Q: A tryptophan sits in a loop at this site, with acidic loop residues and a helix nearby. The target is an SMI1/KNR4 family protein from Pasteurellaceae, and the design is a 63-residue minibinder.

Target: MQTKFNLYPKEQLPKNFKFPQSYIDLSSNMEKINELEYFPWWFEDPDYENSEIEDSVYLYSKAIEKLTGVADLISFARDGDWAACFKLTDYSGNPRVYVHDLGNEANKYECKDFDEWLAEEIKRAKEH

Starting binder: HIMTRKEIRKESRKIIKRLFEEGKEDEWLESVLVLGRIIKIANNPKHLEEATEKLNEYIKKIQ

Computed backbone of the complex, before any changes:
Amino acid sequence: MQTKFNLYPKEQLPKNFKFPQSYIDLSSNMEKINELEYFPWWFEDPDYENSEIEDSVYLYSKAIEKLTGVADLISFARDGDWAACFKLTDYSGNPRVYVHDLGNEANKYECKDFDEWLAEEIKRAKEH
Amino acid sequence: HIMTRKEIRKESRKIIKRLFEEGKEDEWLESVLVLGRIIKIANNPKHLEEATEKLNEYIKKIQ
């Protein structure tokens, strides 16, 4: 059972971009996710591959821009071909969340921040 | 045979990563969409057989 996830290295992020504190807190203790019977989103799992933390997310972030036409997205969670992203140009310290269905972009939507996105996804997981 | 969710994700990500590293951009982008959908299907344990079948079909197609 995954108990934590890797954050993107600070040196690869824009100087003024900050992950929201609740995302950072979750990265070190995934208990609220792990108590669920089902949660389909995955975060950057240190046990997947011997590659660097950026490897799989960096790969998908490049594809996300090419497939959507939206620049500066960084994915922080994936559900297959769905990606939940921040924008690297959002310097608020609590960035808006952009959710993309790469297979059908008509399904894309936004959440005001990470806490809203996580609360909705936990609710959805409980209803599955 | 029916693959697990982890096996489907691992095999799919290996293909996507390989296509990216080989510089096959069109094939890489197609694999992101096709294998991404298969991974999403596999995230629901009720659909693992469907995801396995689709993955095996895709692997055969791209050989």

How do they meet?

A: The structures and outcomes here are all computed rather than measured, so every effect on binding is a prediction. The binder's first helix lies against that tryptophan, Trp42, and reaches the target helix at Leu59 and Tyr60. Its second helix runs from target Lys66 and Leu67 to Asp79 and Asp81. Each candidate is made from, and compared with, the best so far, called the working design.

Q: What does V32A do in the second helix?

A: It underperforms badly in silico. Binder Val32 rests against target Tyr60 and Ala63, whereas alanine only grazes Tyr60, and neighboring binder residues lose contacts along the same target helix. Valine's bulk probably helps seat the helices together.

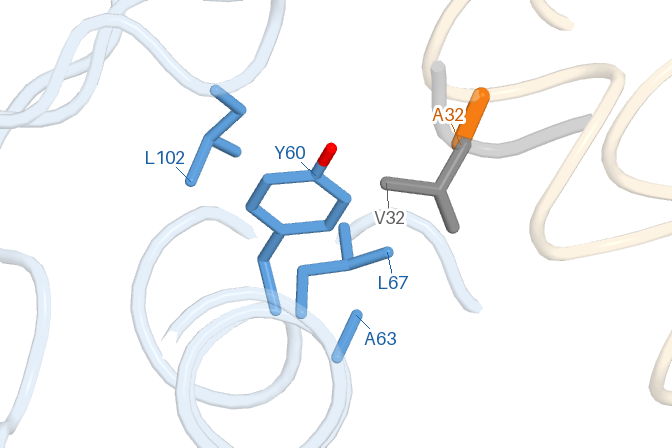
V32A beside target Tyr60 and Ala63, with the old side chain gray, the new one orange and target residues blue. The close-ups each come from a single predicted structure, whose polar contacts are dashed; the discussion ignores those that don't recur across predictions.

Q: And N44R, in the loop after that helix?

A: This candidate outperforms the start in silico and becomes the working design. Binder Asn44 has no lasting partner, while the longer arginine just reaches target Tyr38. So light a touch may not explain the whole gain.

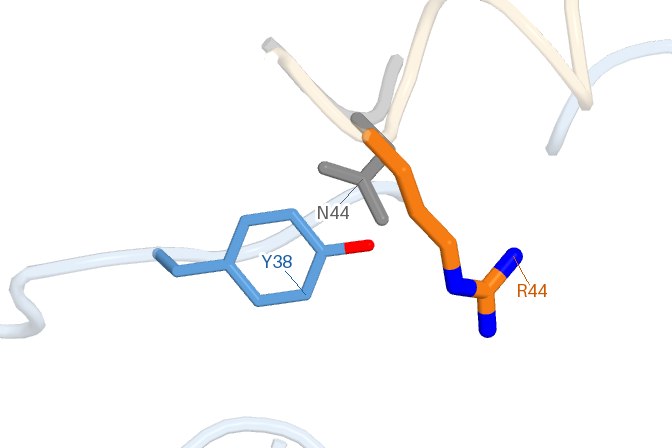
N44R with target Tyr38.

Q: What about R9I, in the first helix?

A: It underperforms by a wide margin. Both side chains lie against target Trp42, but the binder shifts: its Arg13 gives up a salt bridge to target Asp55, its Lys17 gains one, and its Arg37 comes off target Asp81. The local contact alone doesn't explain the drop.

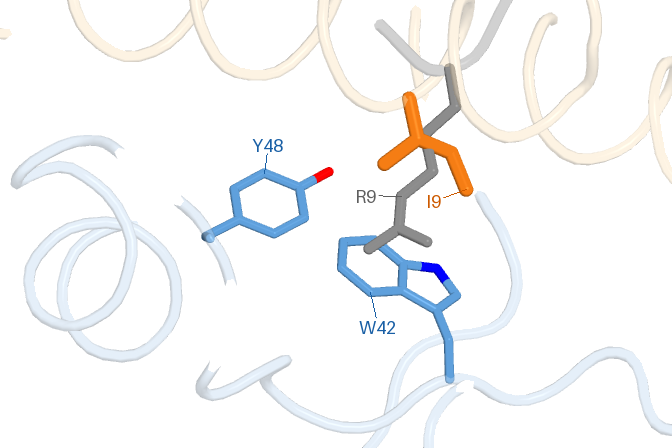
R9I with target Trp42 and Tyr48.

Q: One turn along, how does R13L fare?

A: In silico, it underperforms. In the working design, binder Arg13 hydrogen-bonds to the backbone of target Glu54 and pairs with Asp55. Leucine can do neither and leans on target Trp42 instead, which suggests that this acidic stretch prefers a positive partner.

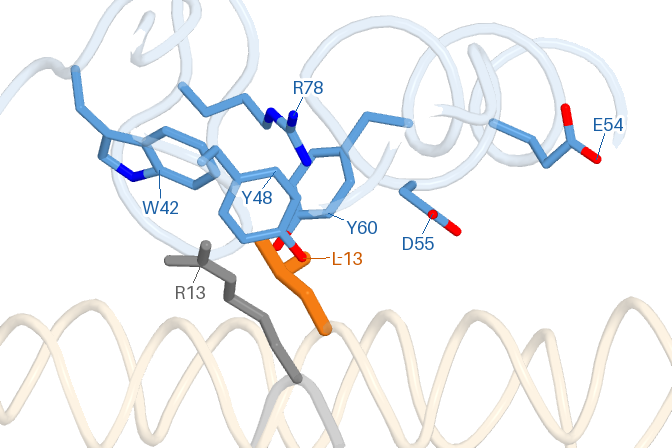
R13L with target Trp42, Glu54 and Asp55.

Q: What happens with L33V, in the second helix?

A: It comes out about level, so leucine stays. Valine keeps the contacts with target Leu67 and Leu102, and this hydrophobic patch seems content with either aliphatic side chain.

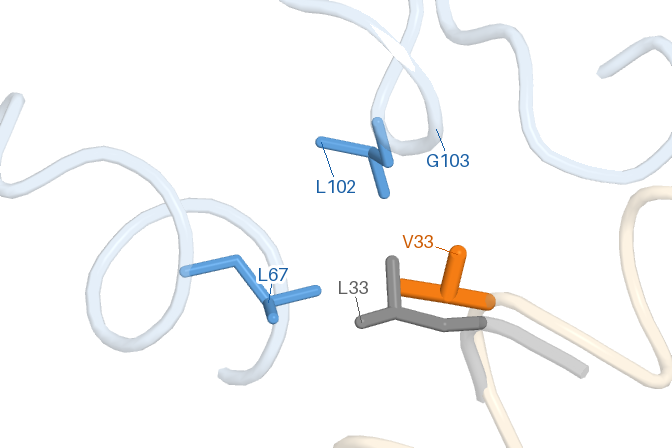
L33V with target Leu67, Leu102 and Gly103.

Q: And L29Y, a turn earlier?

A: That candidate underperforms. Binder Leu29 nestles against target Ala63, Lys66 and Leu67. Tyrosine misses Leu67, and binder Glu25 and Val32 also lose some packing. A flat ring may fit this helical surface less well than a branched chain.

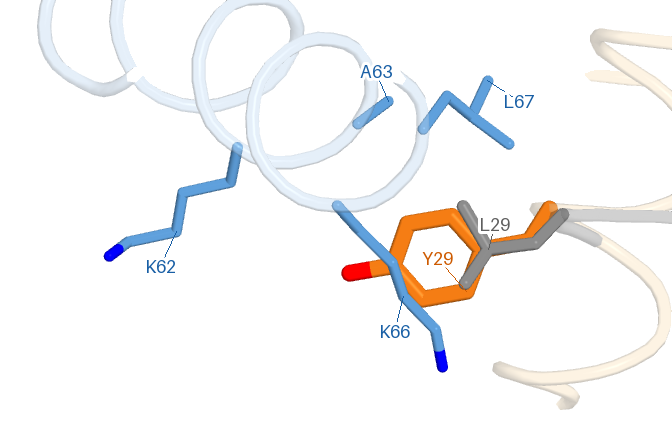
L29Y with target Ala63, Lys66 and Leu67.

Q: What if R9D, R37K and N43E come together?

A: The trio underperforms in silico. Binder Asp9 still meets target Trp42, and Lys37 forms a salt bridge with target Asp81. At the end of the second helix, Asn43 hydrogen-bonds to target Asp79; glutamate bonds to target Tyr38 instead and puts a negative charge near Asp79. Repulsion is plausible, but no change is isolated.

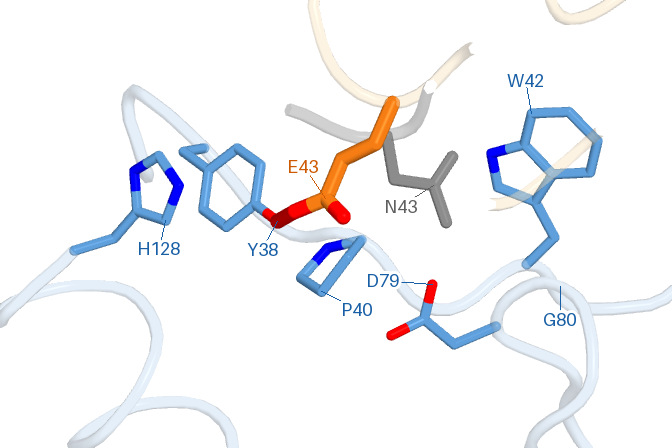
N43E with target Tyr38, Pro40 and Asp79.

Q: How about V32A, L33P and I39F, all in the second helix?

A: Together they underperform heavily. Binder Ala32 touches target Tyr60 and Arg78, Pro33 leaves target Leu67 for Asp81 and Gly103, and Phe39 keeps target Trp42 but loses Gly80. The binder moves, breaking the backbone hydrogen bond from its Gly36 to target Asp81. Proline may distort the helix, though V32A is already costly alone.

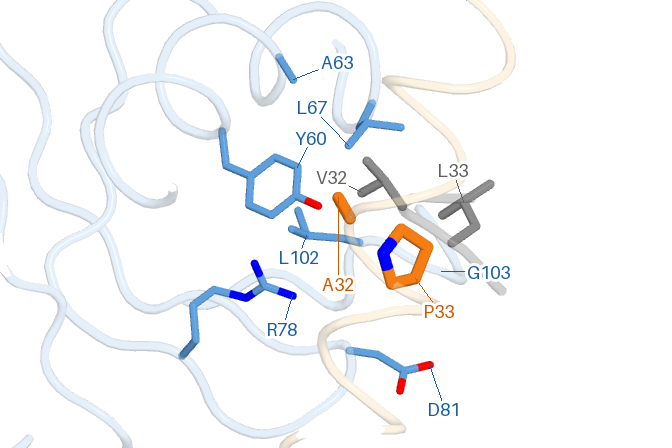
L33P and V32A with target Tyr60, Leu67, Arg78 and Leu102.

Q: What do R5M, K14E and L33Y give?

A: A candidate that underperforms by a long way. Binder Met5 lacks arginine's hydrogen bond to the backbone of target Pro40, and position 14 has no stable contact either way. Tyr33 retains target Leu102 but not Leu67, while binder Ile39 and Asn43 lose target Gly80 and Asp79, respectively. The blame can't be divided among the changes.

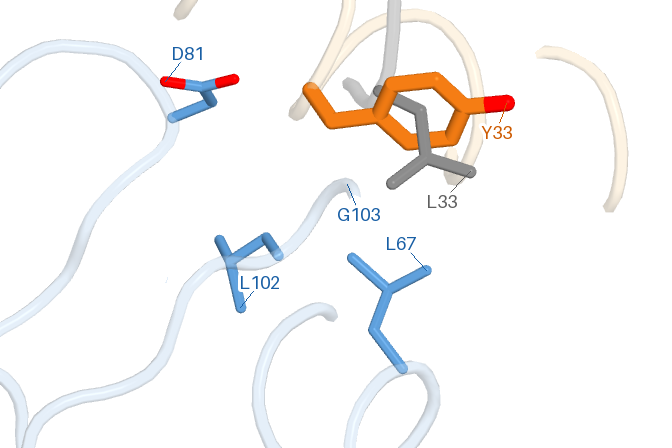
L33Y with target Leu67, Asp81 and Leu102.

Q: And E11I with R13K, in the first helix?

A: The pair outperforms in silico, and both are carried forward. Binder Lys13 keeps the salt bridge to target Asp55 without arginine's Glu54 contacts, consistent with charge being what matters there. Position 11 stays off the target, and binder Val32 loses target Tyr60, so the contacts leave the gain unexplained.

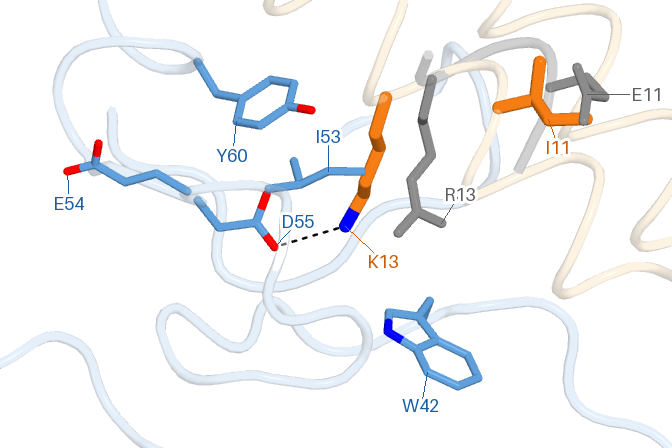
R13K and E11I with target Glu54 and Asp55.

Q: What does E21D do, farther along that helix?

A: It roughly matches the working design and isn't kept. Neither acid has a regular partner on the target. Binder Arg9 comes near the like charge of target Arg78, with no evident net cost.

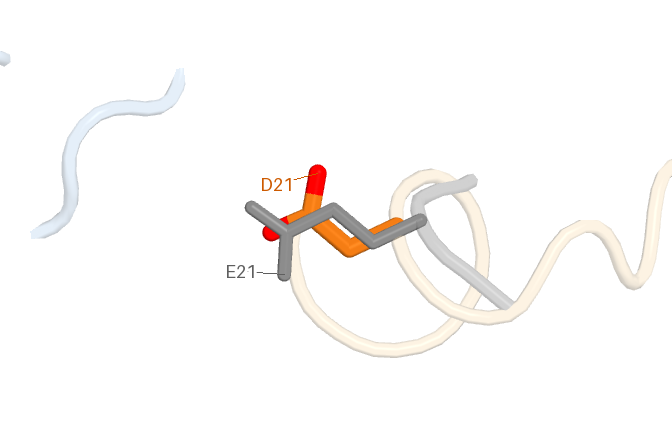
E21D, with no target residue close enough to be drawn.

Q: How do R5K and K10R fare?

A: They make little difference, and the working design stands. Binder Lys5 loses the bond to target Pro40, while Arg10 trades a glancing touch on target Asn50 for a salt bridge with Glu52. Binder Val32 also regains target Tyr60. These effects may cancel, or each may be small.

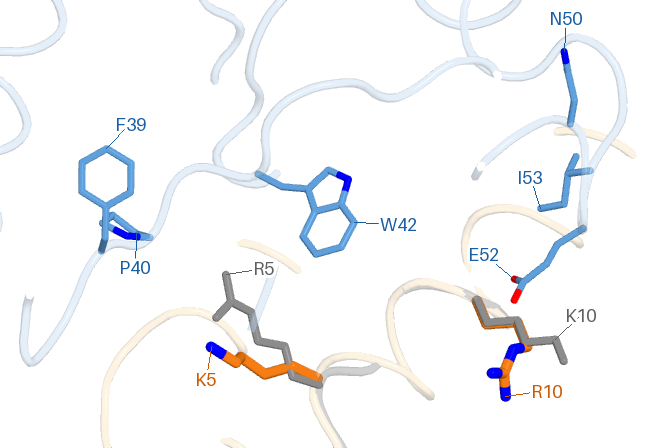
K10R and R5K with target Pro40, Asn50 and Glu52.

Q: What about K14L, L29F and K40E?

A: This candidate underperforms severely, with no reliable placement on the target. Beforehand, binder Lys14 brushes target Ile53, Leu29 sits on the target helix, and Lys40 lies against target Trp82 while pairing with Asp79. Reversing that charge could repel Asp79, but the new contacts are unknown and the other changes may contribute.

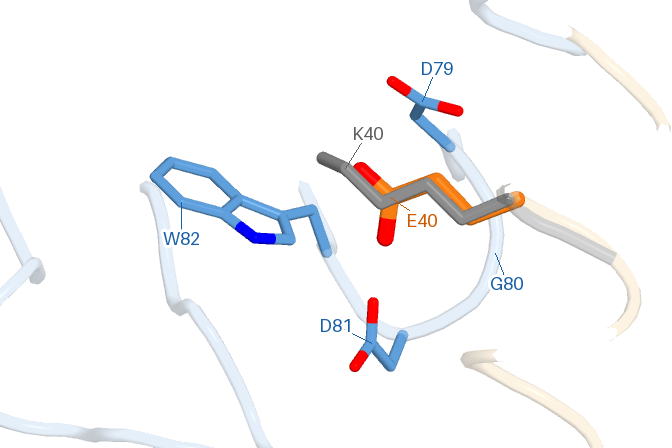
K40E laid onto the earlier design's pose, with target Asp79, Asp81 and Trp82.

Q: And K6N with I39V?

A: The result is about even, so neither is adopted. Binder position 6 only skims the target with either side chain. In the second helix, Val39 meets target Gly80 just as isoleucine does, so the extra carbon appears dispensable in this pose.

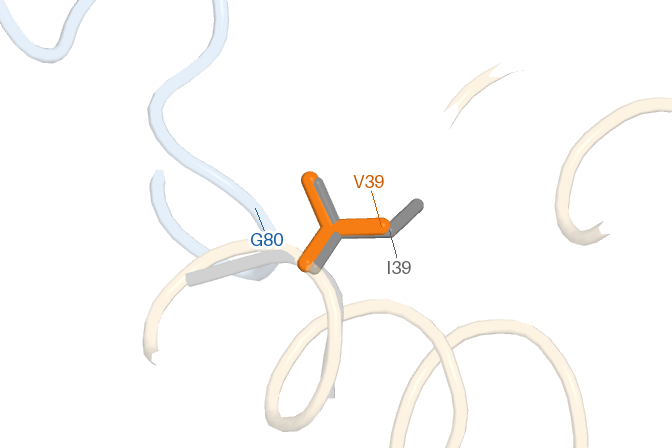
I39V with target Gly80.

Q: What comes of R5A, L35G and N43Q?

A: In silico they outperform the working design, and all three are kept. Binder Ala5 gives up target Pro40, and position 35 makes no lasting contact before or after. Asn43 bonds to target Pro40 and Asp79, whereas the longer Gln43 bonds to the backbone of target Phe39 and lies against Trp42.

The binder also resettles, gaining contacts with target Tyr58, Leu59 and Arg78, while its Leu33 leaves Leu67, its Gly36 leaves Asp81 and its Ile39 leaves Gly80. Glutamine's reach may help, but the credit belongs to the set.

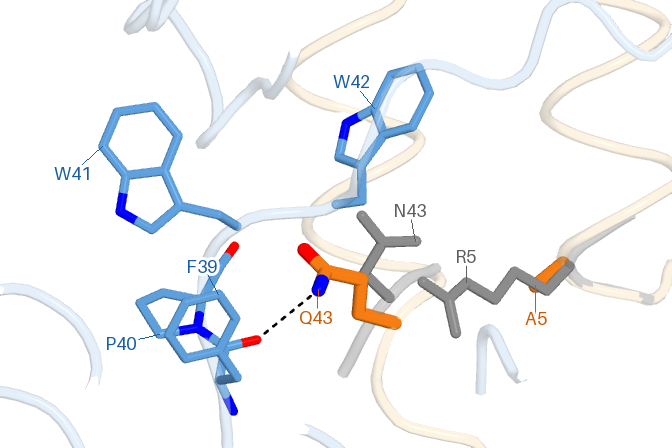
N43Q and R5A with target Phe39, Pro40 and Trp42, the old binder laid onto the new pose.

Q: How does L29M compare?

A: It underperforms sharply. Methionine keeps only target Lys66, losing Ala63 and Leu67. Being hydrophobic is apparently not enough here, and leucine's compact, branched shape probably supplies the fit.

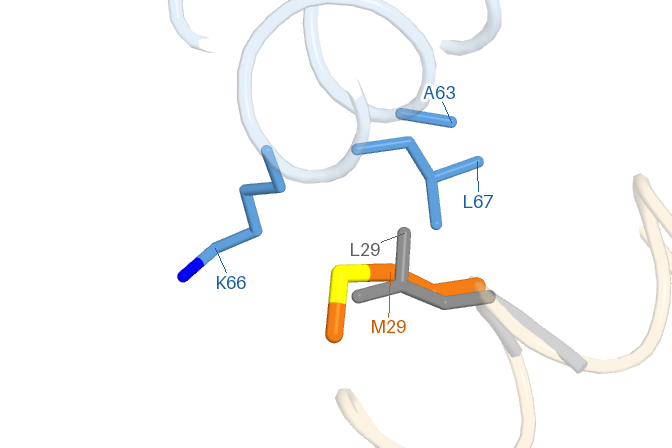
L29M with target Ala63, Lys66 and Leu67.

Q: What about L29F together with Q43F?

A: The combination greatly underperforms in silico, and its position on the target is uncertain. A phenylalanine side chain can't reproduce the hydrogen bond from binder Gln43 to target Phe39, and the ring at 29 may disturb packing on the target helix. This candidate alone can't separate the two.

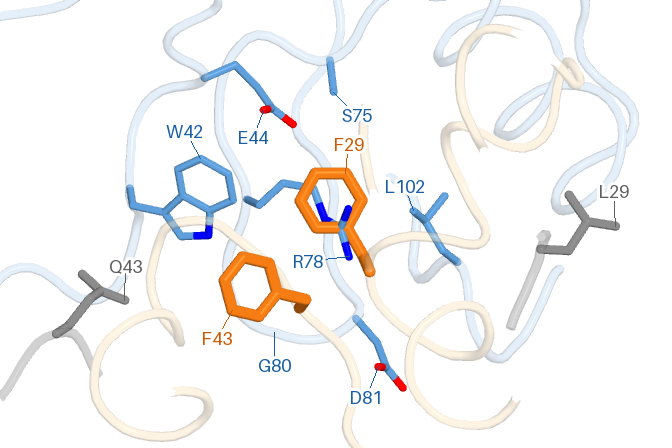
Q43F and L29F laid onto the earlier design's pose, with target Trp42, Arg78 and Leu102.

Q: And L29F by itself?

A: It underperforms, though less than the pair, which suggests that Q43F adds harm of its own. Like tyrosine, Phe29 holds target Ala63 and Lys66 but misses Leu67. Binder Leu33 picks up Leu67, yet Glu25 loses its salt bridge to target Lys66 and Phe20 comes off target Tyr58.

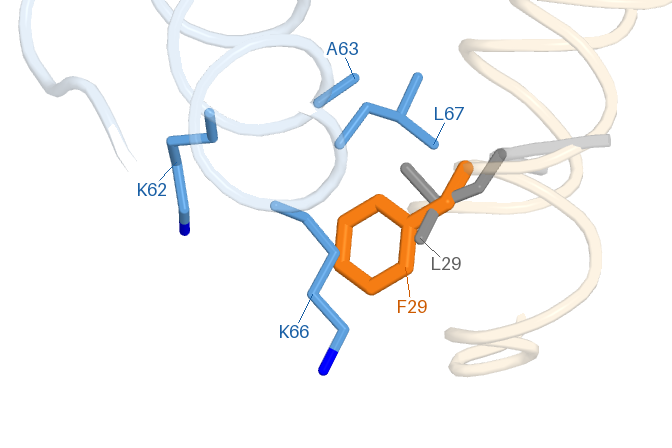
L29F with target Ala63, Lys66 and Leu67.

Q: What does Q43I do?

A: It underperforms by a large margin, and no dependable bound arrangement emerges. Isoleucine might still cover target Trp42, but it has no amide to offer the backbone of Phe39. Losing that bond is a likely cause, though isoleucine's shorter, branched shape could also matter.

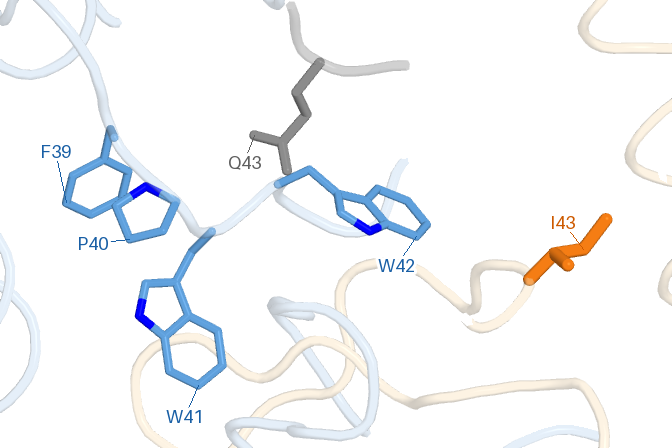
Q43I laid onto the earlier design's pose, with target Phe39, Pro40 and Trp42.

Q: Which design is best overall?

A: The one carrying R5A, E11I, R13K, L35G, N43Q and N44R. It far outperforms the start in silico, and its interface is predicted with confidence.

Final binder: HIMTAKEIRKISKKIIKRLFEEGKEDEWLESVLVGGRIIKIAQRPKHLEEATEKLNEYIKKIQ

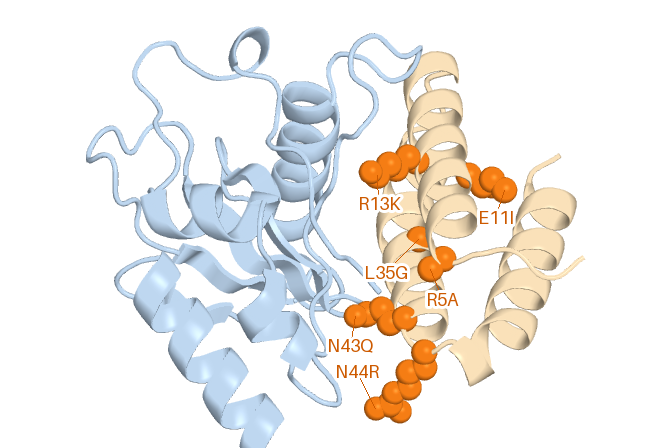
The whole final complex, with the target pale blue, the binder pale orange and side chains that differ from the start as orange spheres.

Q: So what does this target want from a binder?

A: The predictions favor a closely fitted hydrophobic face against the target helix from Tyr58 to Leu67, built from binder Ile16, Phe20, Trp28 and Leu29, with Glu25 pairing with target Lys66. Position 29 prefers leucine to methionine, phenylalanine or tyrosine, and 32 prefers valine to alanine. Position 33, by target Leu102, takes leucine or valine in the earlier pose.

Around target Trp42, they favor binder Arg9, an aliphatic residue at 39 and an amide at 43 that can bond to the target's loop backbone, with Arg44 reaching target Tyr38. The acidic stretches suit positive side chains: binder Lys40 at target Asp79, Arg37 at target Asp81, and Lys13, which ends up by the backbone of target Asp45 and against Tyr48.

They disfavor isoleucine at 9 or 43 and leucine at 13. Proline or tyrosine at 33 and acids facing target Asp79 also look best avoided, though that evidence comes only from combined changes.